The target is a carrier domain-containing protein from Halodesulfovibrio.

Target sequence: MESRFQNIRNVINALFEDKFGIDLIKNGFEKDNFFGKSVQLCASDVVYIFFELEKKYSISLTPDIQSKKFYTLDGLSEIIRNKLP

Starting binder sequence: REEEERRRREEEERERRERIRRLAKFMVKASFEYLEDLPPQELEAGIEALIKGLRKILRLDPEFYRDIVAGVEEYFESNGIDIEEFRRGLEELQ

The two are predicted to dock like this:
């Protein structure tokens, strides 16, 4: 749990709040699946997030969508951190 | 020269659109697989949630919307899912 991880998590959380109106960190949903009852995103929401994050960080996330980690705030933050120098 | 650049740009755009369609197809599958252990009427709830999400995307990026819809429809057709409820919901967005 490093400061870069926290910064990436905050960026993603802000994206969720801005686009979907949900503050995952404030609600304690950091480990909840995006499709679950607490977060309640649908497939198109996650597709949107996928491309926004690829654009923001200039990375490829295609191999990561098969991991269950991709679908939680903490897991996705870890994935992105591991792809940055 | 200019013709080569135009052809490369057109191919890149085609590849981008195809990527969006494939990802949308995958994400519908992923979301429905997550719901697999839920009651049968969760498919209808999933379709309703998808329509709500697509309404937001239609306002933000109509070309992105179109490619996502194509991927969703491909998933439904490939898996024998009755697509009429989804298409009726799309008509209400127009």
């Amino acid at each position: 749990m490093e400061s870069r991880f926290q910064n990436i998590r905050n960026v993603i959380n802000a994206l969720f709040e801005d686009k979907f109106g949900i503050d995952l960190i404030k609600n304690g949903f950091e480990k909840d699946n995006f499709f679950g009852k607490s977060v309640q995103l649908c497939a198109s929401d996650v597709v949107y997030i996928f491309f926004e994050l690829e654009k923001k960080y200039s990375i490829s996330l295609t191999p990561d969508i098969q991991s269950k980690k991709f679908y939680t705030l903490d897991g996705l933050s870890e994935i992105i951190r591991n792809k940055l120098p | 020269r200019e013709e080569e650049e135009r052809r490369r740009r057109e191919e890149e755009e085609r590849e981008r659109r195809e990527r969006i369609r494939r990802l949308a197809k995958f994400m519908v599958k992923a979301s429905f697989e997550y719901l697999e252990d839920l009651p049968p009427q969760e498919l209808e709830a999933g379709i309703e949630a998808l329509i709500k999400g697509l309404r937001k995307i239609l306002r933000l990026d109509p070309e992105f919307y179109r490619d996502i819809v194509a991927g969703v429809e491909e998933y439904f057709e490939s898996n024998g899912i009755d697509i009429e409820e989804f298409r009726r919901g799309l008509e209400e967005l127009q």

All structures and effects on binding described here come from a model's predictions, and none has been measured.

## Step 1: Phe26 to Tyr

Phe26, in the binder's first helix, rests against the target's Ile65 and Gln66. Changing it to Tyr is predicted to impair binding. The new ring keeps target Ile65 but trades Gln66 for Thr62, while binder Met27 and Ala30 gain contact with target Phe70 and Tyr71, respectively. The added hydroxyl may push the ring out of its preferred position. The starting design remains the parent sequence, the best so far, on which the next substitution is made.

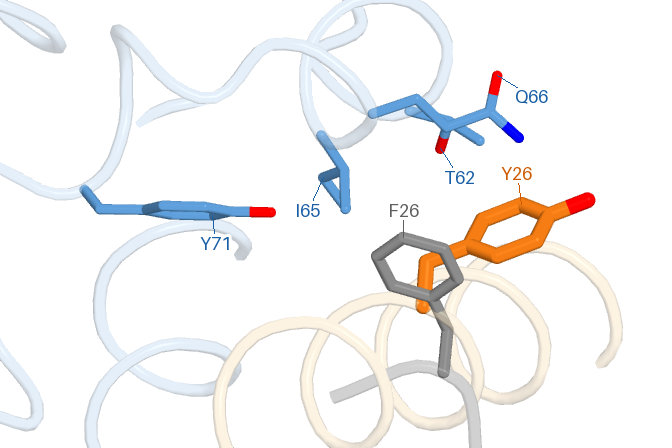
Phe26 to Tyr, with the old side chain in gray, the new one in orange, and target Thr62, Ile65, Gln66 and Tyr71 in blue. Each close-up shows one of several predicted models, with close polar atoms joined by dashes; some don't hold up in repeat predictions, and the text doesn't count them.

## Step 2: Val28 to Ala

Val28, also in the first helix, packs against target Ala43. With Ala in its place, the design is predicted to bind much worse. The shorter side chain only grazes Ala43, suggesting that the branched valine fills space that a lone methyl group leaves empty.

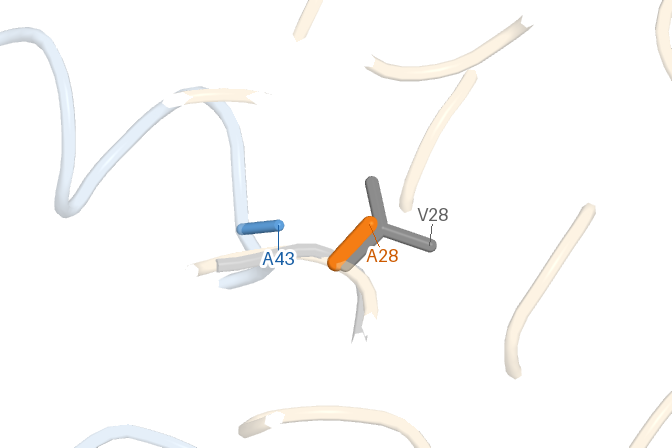
Val28 to Ala, beside target Ala43.

## Step 3: Gly53 to Val

Gly53, in the second helix, lightly brushes target Cys42, Ser44 and Asp45. Substituting Val is predicted to be strongly deleterious, and the model cannot place the binder with confidence. Having no side chain, glycine probably lets the helix approach the target more closely than valine allows.

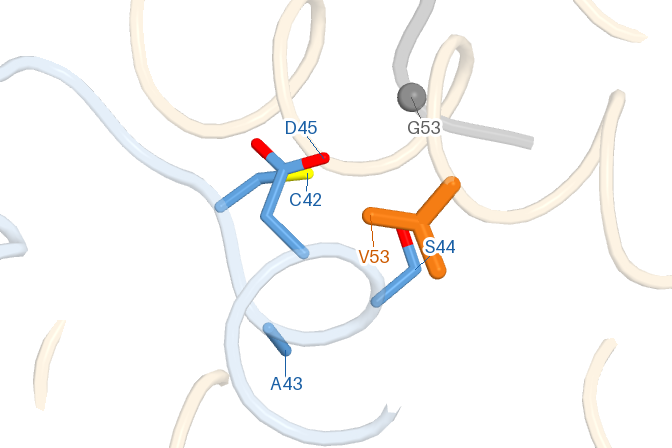
Gly53 to Val, laid onto the parent's pose near target Cys42, Ala43, Ser44 and Asp45.

## Step 4: Tyr34 to Phe, Ala49 to Pro, Phe64 to Tyr

Binder Tyr34 lies against target Asn33, Phe35 and Gly36, and Ala49 skims target Cys42. Phe64, in the third helix, meets target Val47, Tyr48 and Phe51. Together, the substitutions are predicted to impair binding severely, leaving no reliable pose. Proline could disrupt the second helix, and a hydroxyl at 64 could suit its nonpolar surroundings poorly, but the effects cannot be separated.

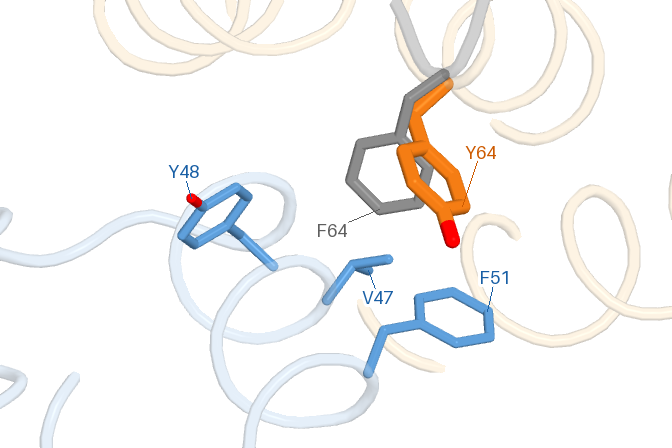
Phe64 to Tyr, with target Val47, Tyr48 and Phe51.

## Step 5: Ala24 to Arg

Ala24, in the first helix, makes only slight contact with target Val47. The Arg variant is predicted to bind far worse, and its placement is uncertain. A long, charged side chain probably finds neither room nor a polar partner beside this valine.

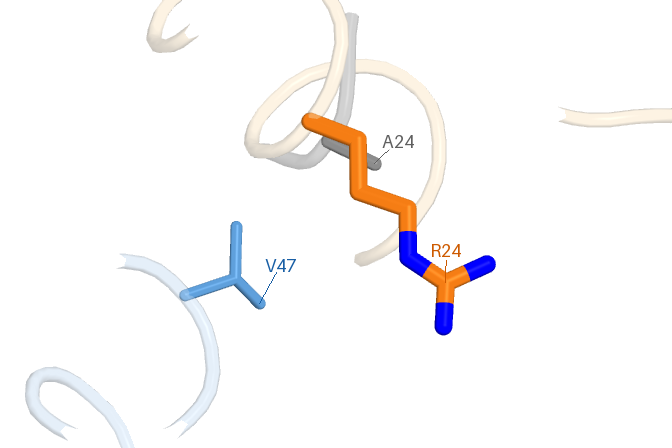
Ala24 to Arg, near target Val47.

## Step 6: Leu50 to Lys

From the second helix, Leu50 packs against target Ala43. Lys here is predicted to be highly deleterious, and no dependable complex emerges. The likely cost is putting a charge where a nonpolar side chain covered a nonpolar part of the target.

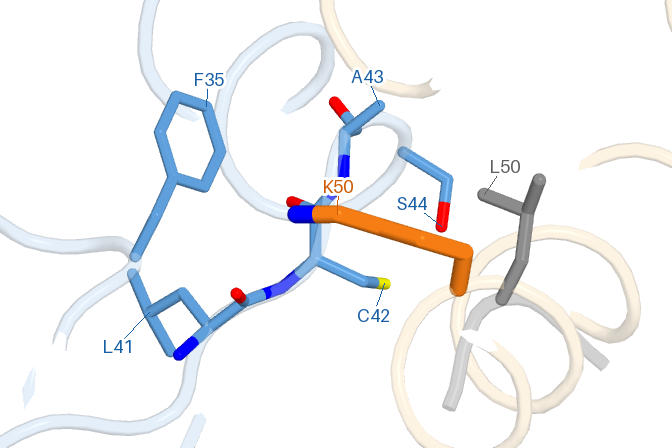
Leu50 to Lys, laid onto the parent's pose near target Phe35, Leu41, Cys42, Ala43 and Ser44.

## Step 7: Leu58 to Lys

Leu58, in the second helix, has no consistent contact with the target. Replacing it with Lys is predicted to improve binding, and this variant becomes the parent sequence.

Lys58 makes no steady contact either. Binder Ala30 now packs on target Tyr71, while binder Leu54 loosens from target Ser44 and binder Lys56 loses its salt bridge to target Asp45. These changes do not readily explain the gain, which may be an indirect effect on how the helices sit.

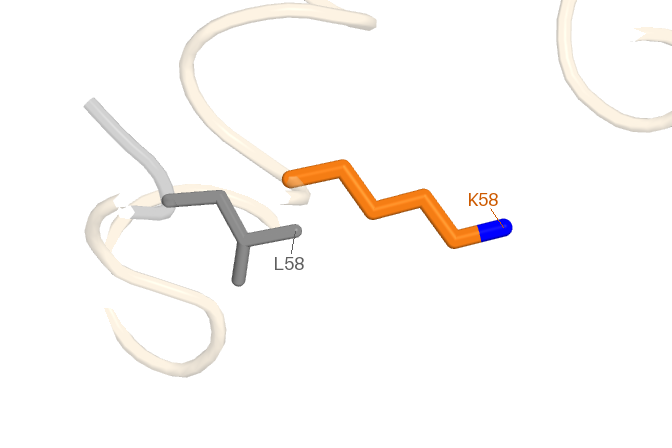
Leu58 to Lys, with no target residue close enough to draw.

## Step 8: Ala30 to Leu, Tyr34 to Phe, Phe64 to Leu

In the new parent sequence, Ala30 touches target Tyr71, Tyr34 covers target Asn33, Phe35 and Gly36, and Phe64 sits on target Val47. The combination is predicted to bind much worse and yields no trustworthy pose. All three new side chains are hydrophobic, so altered shape or the loss of the tyrosine hydroxyl may matter, though no single substitution can be blamed.

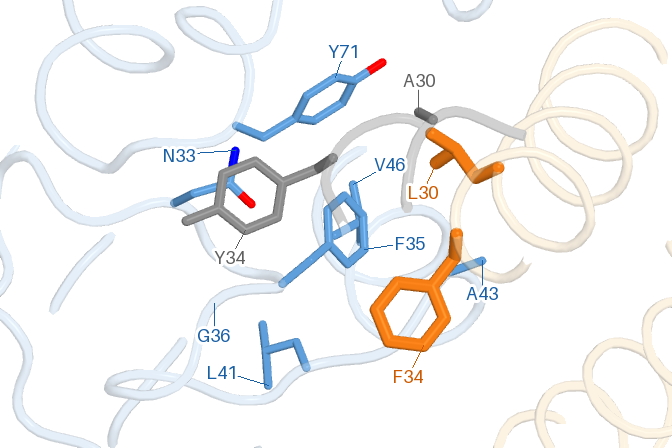
Ala30 to Leu and Tyr34 to Phe, with target residues including Asn33, Phe35, Gly36 and Tyr71.

## Step 9: Tyr34 to Arg, Leu35 to Phe, Leu54 to His

Binder Tyr34 packs along the target loop at Asn33, Phe35 and Gly36. Binder Leu35 just reaches target Phe35, and binder Leu54 just reaches target Ser44. This set is predicted to impair binding greatly.

Arg34 keeps target Asn33 and Phe35 but loses Gly36, and the new ring at binder position 35 stays peripheral. His54 forms a hydrogen bond to target Ser44, and binder Ile57 gains target Tyr48. The contacts do not account for so large a loss, but they show that an added hydrogen bond need not mean a better design.

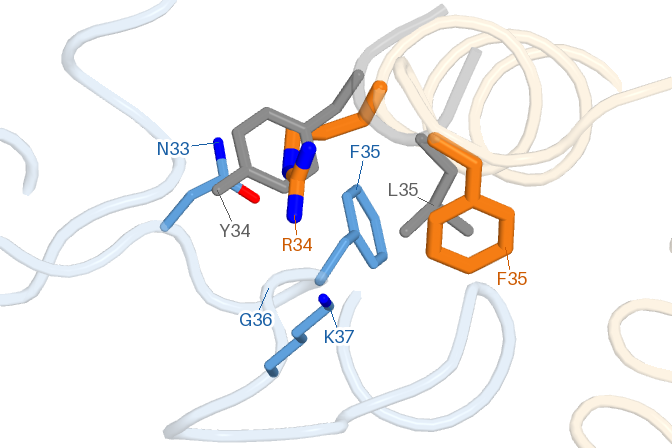
Tyr34 to Arg and Leu35 to Phe, beside target Asn33, Phe35, Gly36 and Lys37.

## Step 10: Leu23 to Glu, Val28 to Phe, Phe64 to Tyr

Binder Leu23 nestles among target Val47, Phe50 and Phe51, while Val28 contacts target Ala43 and Phe64 contacts target Val47. Changing all three is predicted to be severely deleterious, with no convincing bound arrangement. Burying a carboxylate at 23 is a plausible cause, although crowding at 28 or the hydroxyl at 64 could also contribute.

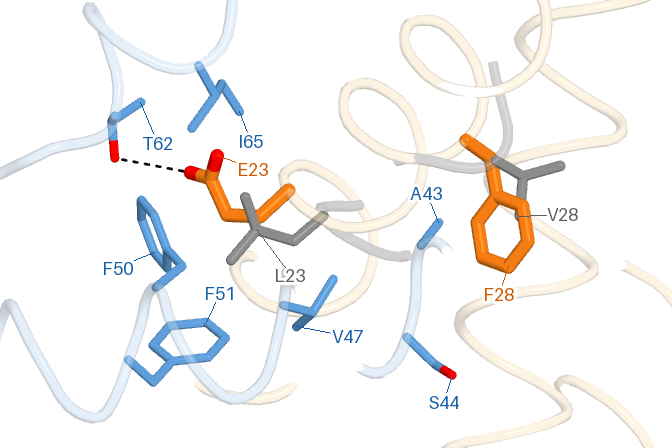
Leu23 to Glu and Val28 to Phe, with target residues including Ala43, Val47, Phe50 and Phe51.

## Step 11: Met27 to Leu, Leu35 to Tyr, Ile68 to Pro

Binder Met27 reaches into a pocket formed by target Ala43, Val46, Val47, Ile65 and Tyr71. Binder Leu35 grazes target Phe35, and Ile68, in the third helix, rests on target Val47. The variant is predicted to bind far worse, and the model settles on no pose. Leucine may fit the pocket badly and proline may distort the helix, but this step cannot distinguish the two.

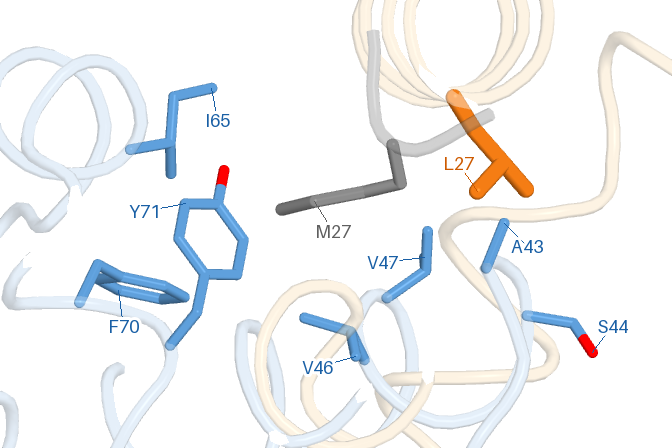
Met27 to Leu, laid onto the parent's pose among target residues including Ala43, Val46, Val47, Ile65 and Tyr71.

## Step 12: Ala30 to Leu

Binder Ala30, which touches target Tyr71, now changes alone. Leu is predicted to be roughly neutral, so the parent sequence stays.

Leu30 adds target Phe35 and Ala43 to its contacts, but the binder shifts. Binder Arg22 gains a salt bridge to target Glu54, and binder Arg19 packs on target Glu54 and Lys55. Meanwhile, Arg19 loses its hydrogen bond to target Thr62, and both it and binder Leu23 leave target Phe50. The gains and losses appear to cancel.

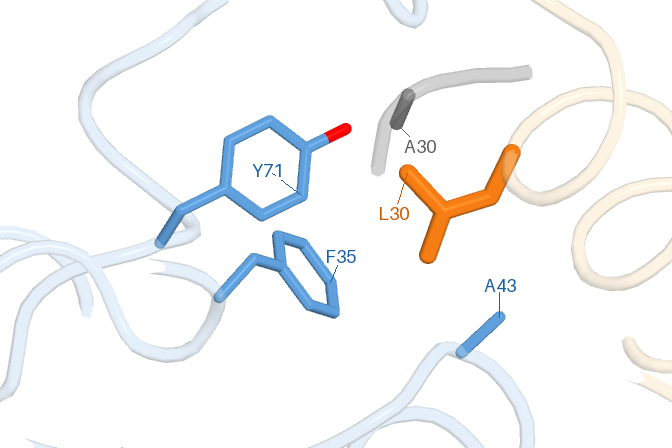
Ala30 to Leu, with target Phe35, Ala43 and Tyr71.

## Step 13: Glu36 to Arg

Glu36, in the first helix, has no lasting contact with the target. Reversing its charge with Arg is predicted to impair binding sharply. Arg36 also stays clear of the target, and binder Ala30 loses target Tyr71. That seems too little to explain the result, and a wider electrostatic or structural effect is possible.

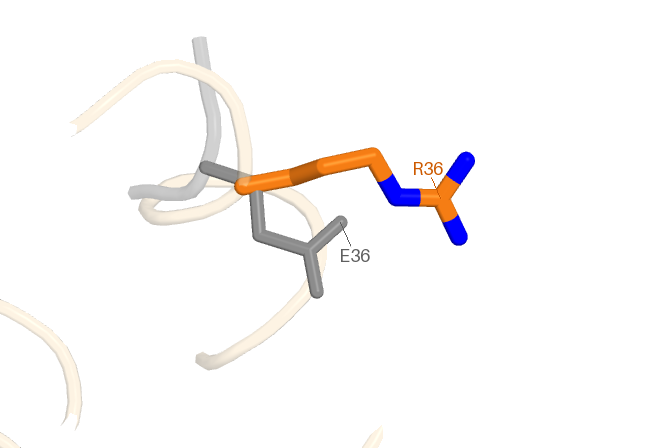
Glu36 to Arg, with no target residue near enough to show.

## Step 14: Tyr34 to Ser, Ile68 to Phe, Ala70 to Glu

Binder Tyr34 contacts target Asn33, Phe35 and Gly36. In the third helix, Ile68 touches target Val47, while Ala70 has no steady partner. These substitutions are predicted to be beneficial, and all three pass into the new parent sequence.

Phe68 spreads across target Ala43, Ser44 and Val47, Ser34 retains only target Phe35, and Glu70 makes no regular contact. Binder Met27 gains target Phe35, and binder Ile57 gains target Phe20 and Tyr48, while binder Arg19 and Ala30 give up packing on target Phe50 and Tyr71, respectively. Fuller coverage by the ring at 68 is an appealing explanation, but the credit belongs to the set.

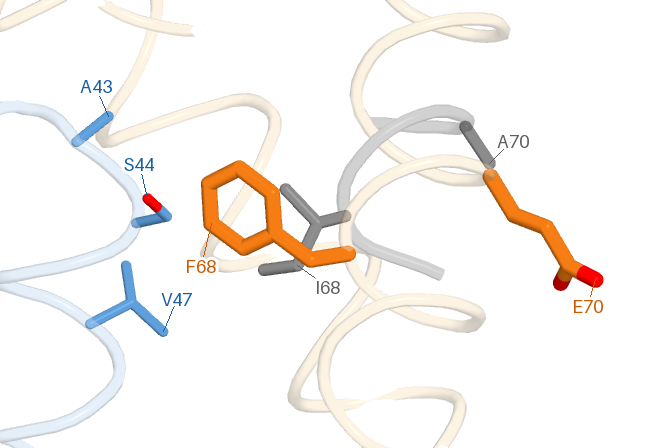
Ile68 to Phe and Ala70 to Glu, with target Ala43, Ser44 and Val47.

## Step 15: Phe26 to Leu, Ala30 to Leu, Ser34 to Phe

Along the first helix, Phe26 packs on target Ile65 and Gln66, Ala30 now only brushes target Phe35 and Tyr71, and Ser34 touches target Phe35. The resulting design is predicted to bind much worse.

Leu26 keeps only target Ile65, and Leu30 hardly reaches target Ile65 and Tyr71. Phe34 contacts target Phe35, Lys68 and Tyr71, and binder Leu54 regains target Ser44. The added bulk at 30 and 34 may hinder the helix from seating, on top of the reduced packing at 26.

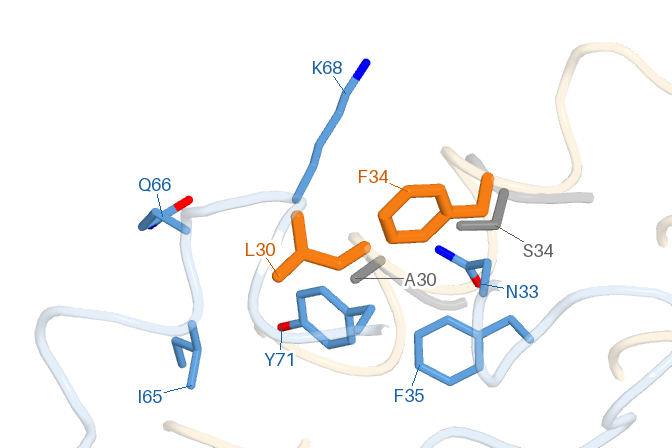
Ser34 to Phe and Ala30 to Leu, with target residues including Phe35, Ile65, Lys68 and Tyr71.

## Step 16: Lys56 to Arg

In the current parent sequence, Lys56 of the second helix packs on target Phe20 and again forms a salt bridge with target Asp45. Arg is predicted to leave binding essentially unchanged and is not carried forward. The salt bridge survives, although binder positions 56 and 57 both lose Phe20. Either positive side chain seems able to serve here.

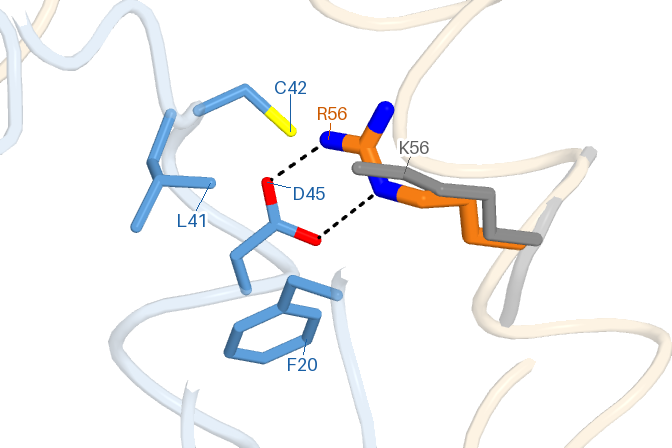
Lys56 to Arg, near target Phe20, Leu41, Cys42 and Asp45.

## Step 17: Met27 to Leu

Binder Met27 is now surrounded by target Phe35, Ala43, Val46, Val47, Ile65 and Tyr71. On its own, the change to Leu is predicted to be strongly deleterious, and the pose becomes unreliable. The two residues are similar in size and both hydrophobic, which points to shape: flexible, unbranched methionine can probably thread into a space that forked leucine cannot.

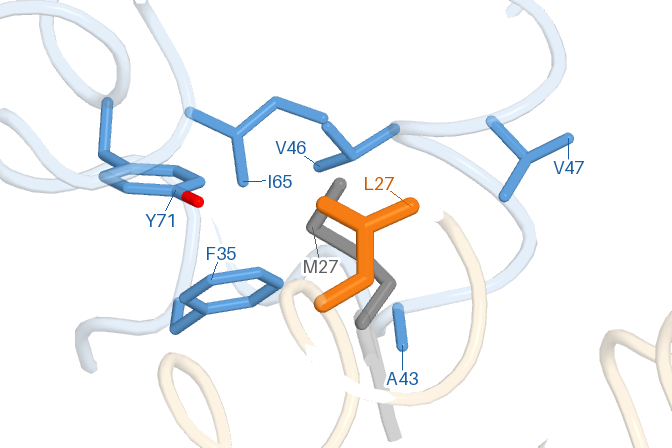
Met27 to Leu, with target Phe35, Ala43, Val46, Val47, Ile65 and Tyr71.

## Step 18: Met27 to Leu, Ala30 to Leu, Phe64 to Leu

Binder Met27 fills the same pocket, Ala30 skims target Phe35 and Tyr71, and Phe64 lies on target Val47, Tyr48 and Phe51. With leucine at all three positions, the design is predicted to bind far worse, again without a credible pose. Step 17 shows that the substitution at 27 suffices for such a loss, so little can be learned about the other two beyond their failure to rescue it.

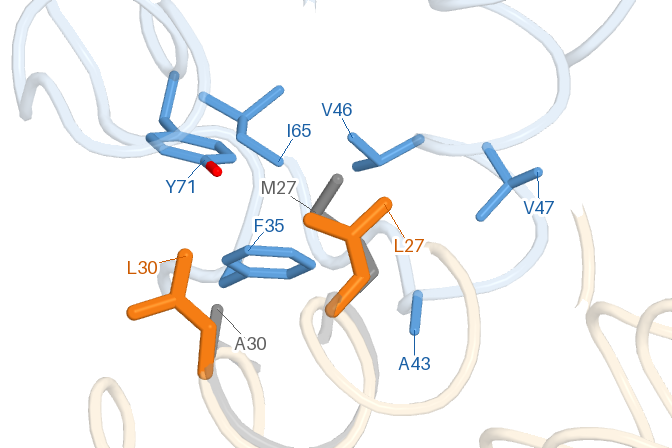
Met27 to Leu and Ala30 to Leu, with target residues including Phe35, Ala43, Val47, Ile65 and Tyr71.

## Step 19: Phe26 to Leu

Binder Phe26, still against target Ile65 and Gln66, is replaced alone. Leu is predicted to impair binding, though less severely than the combination in step 15.

Leu26 holds Ile65 but loses Gln66. Binder Leu23 moves from target Phe50 and Phe51 to Thr62, and binder Arg19 leaves Phe51, while binder Arg16 and Met27 pick up target Phe51 and Phe50, respectively. Both Tyr and Leu at 26 lose Gln66, suggesting that phenylalanine fits this surface particularly well.

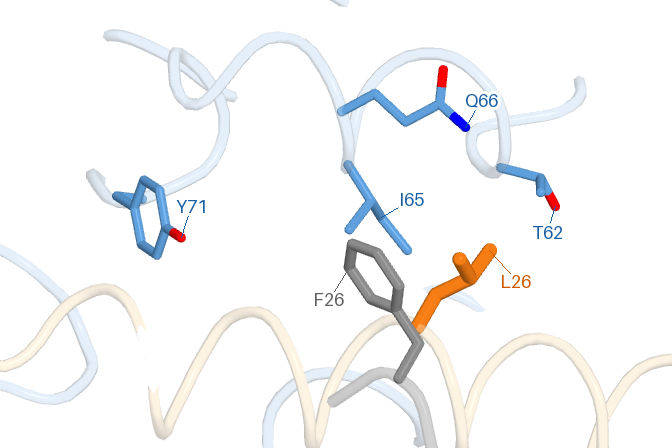
Phe26 to Leu, with target Thr62, Ile65, Gln66 and Tyr71.

The best design overall is the parent sequence from step 14, carrying Tyr34 to Ser, Leu58 to Lys, Ile68 to Phe and Ala70 to Glu. It is predicted to bind better than the starting design, with a confidently modelled interface.

Final binder sequence: REEEERRRREEEERERRERIRRLAKFMVKASFESLEDLPPQELEAGIEALIKGLRKIKRLDPEFYRDFVEGVEEYFESNGIDIEEFRRGLEELQ

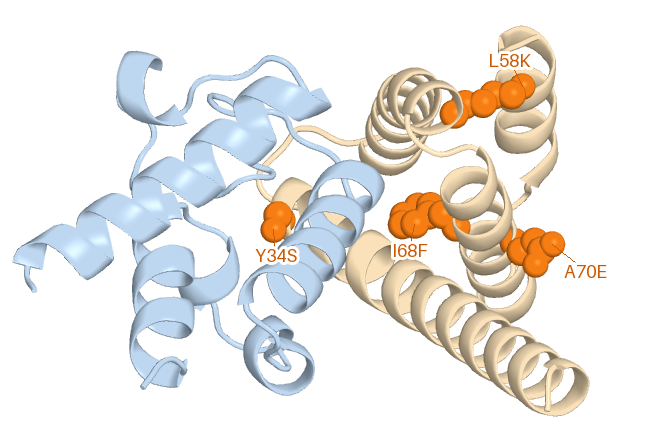
The final complex, with the target in pale blue, the binder in pale orange, and side chains that differ from the start as orange spheres.

The predictions favor a closely fitted hydrophobic core. They call for Met at binder position 27, in the pocket around target Val46, Val47, Ile65 and Tyr71, and Phe at 26, against target Ile65 and Gln66. Binder Val28 and Leu50, which start out against target Ala43, are best kept. Binder Ile20, Leu23, Ile57, Phe64 and Phe68 cover the surface around target Val47, Tyr48, Phe50 and Phe51. Nonpolar side chains appear to suit these positions, though none was changed alone, and Phe68 is supported only together with Ser34 and Glu70.

At the rim, the modelled interface pairs positive binder residues with target acids: Arg19 with Glu54, and Lys or Arg at 56 with Asp45. Binder Arg19 also hydrogen-bonds to target Thr62.

The predictions argue against bulk at binder Gly53, a large charged residue at 24, Lys at 50, shrinking Val28, and even conservative replacements of Phe26 or Met27. Outside the contact surface, they favor Lys at binder position 58 and Glu over Arg at 36, for reasons the contacts leave unclear.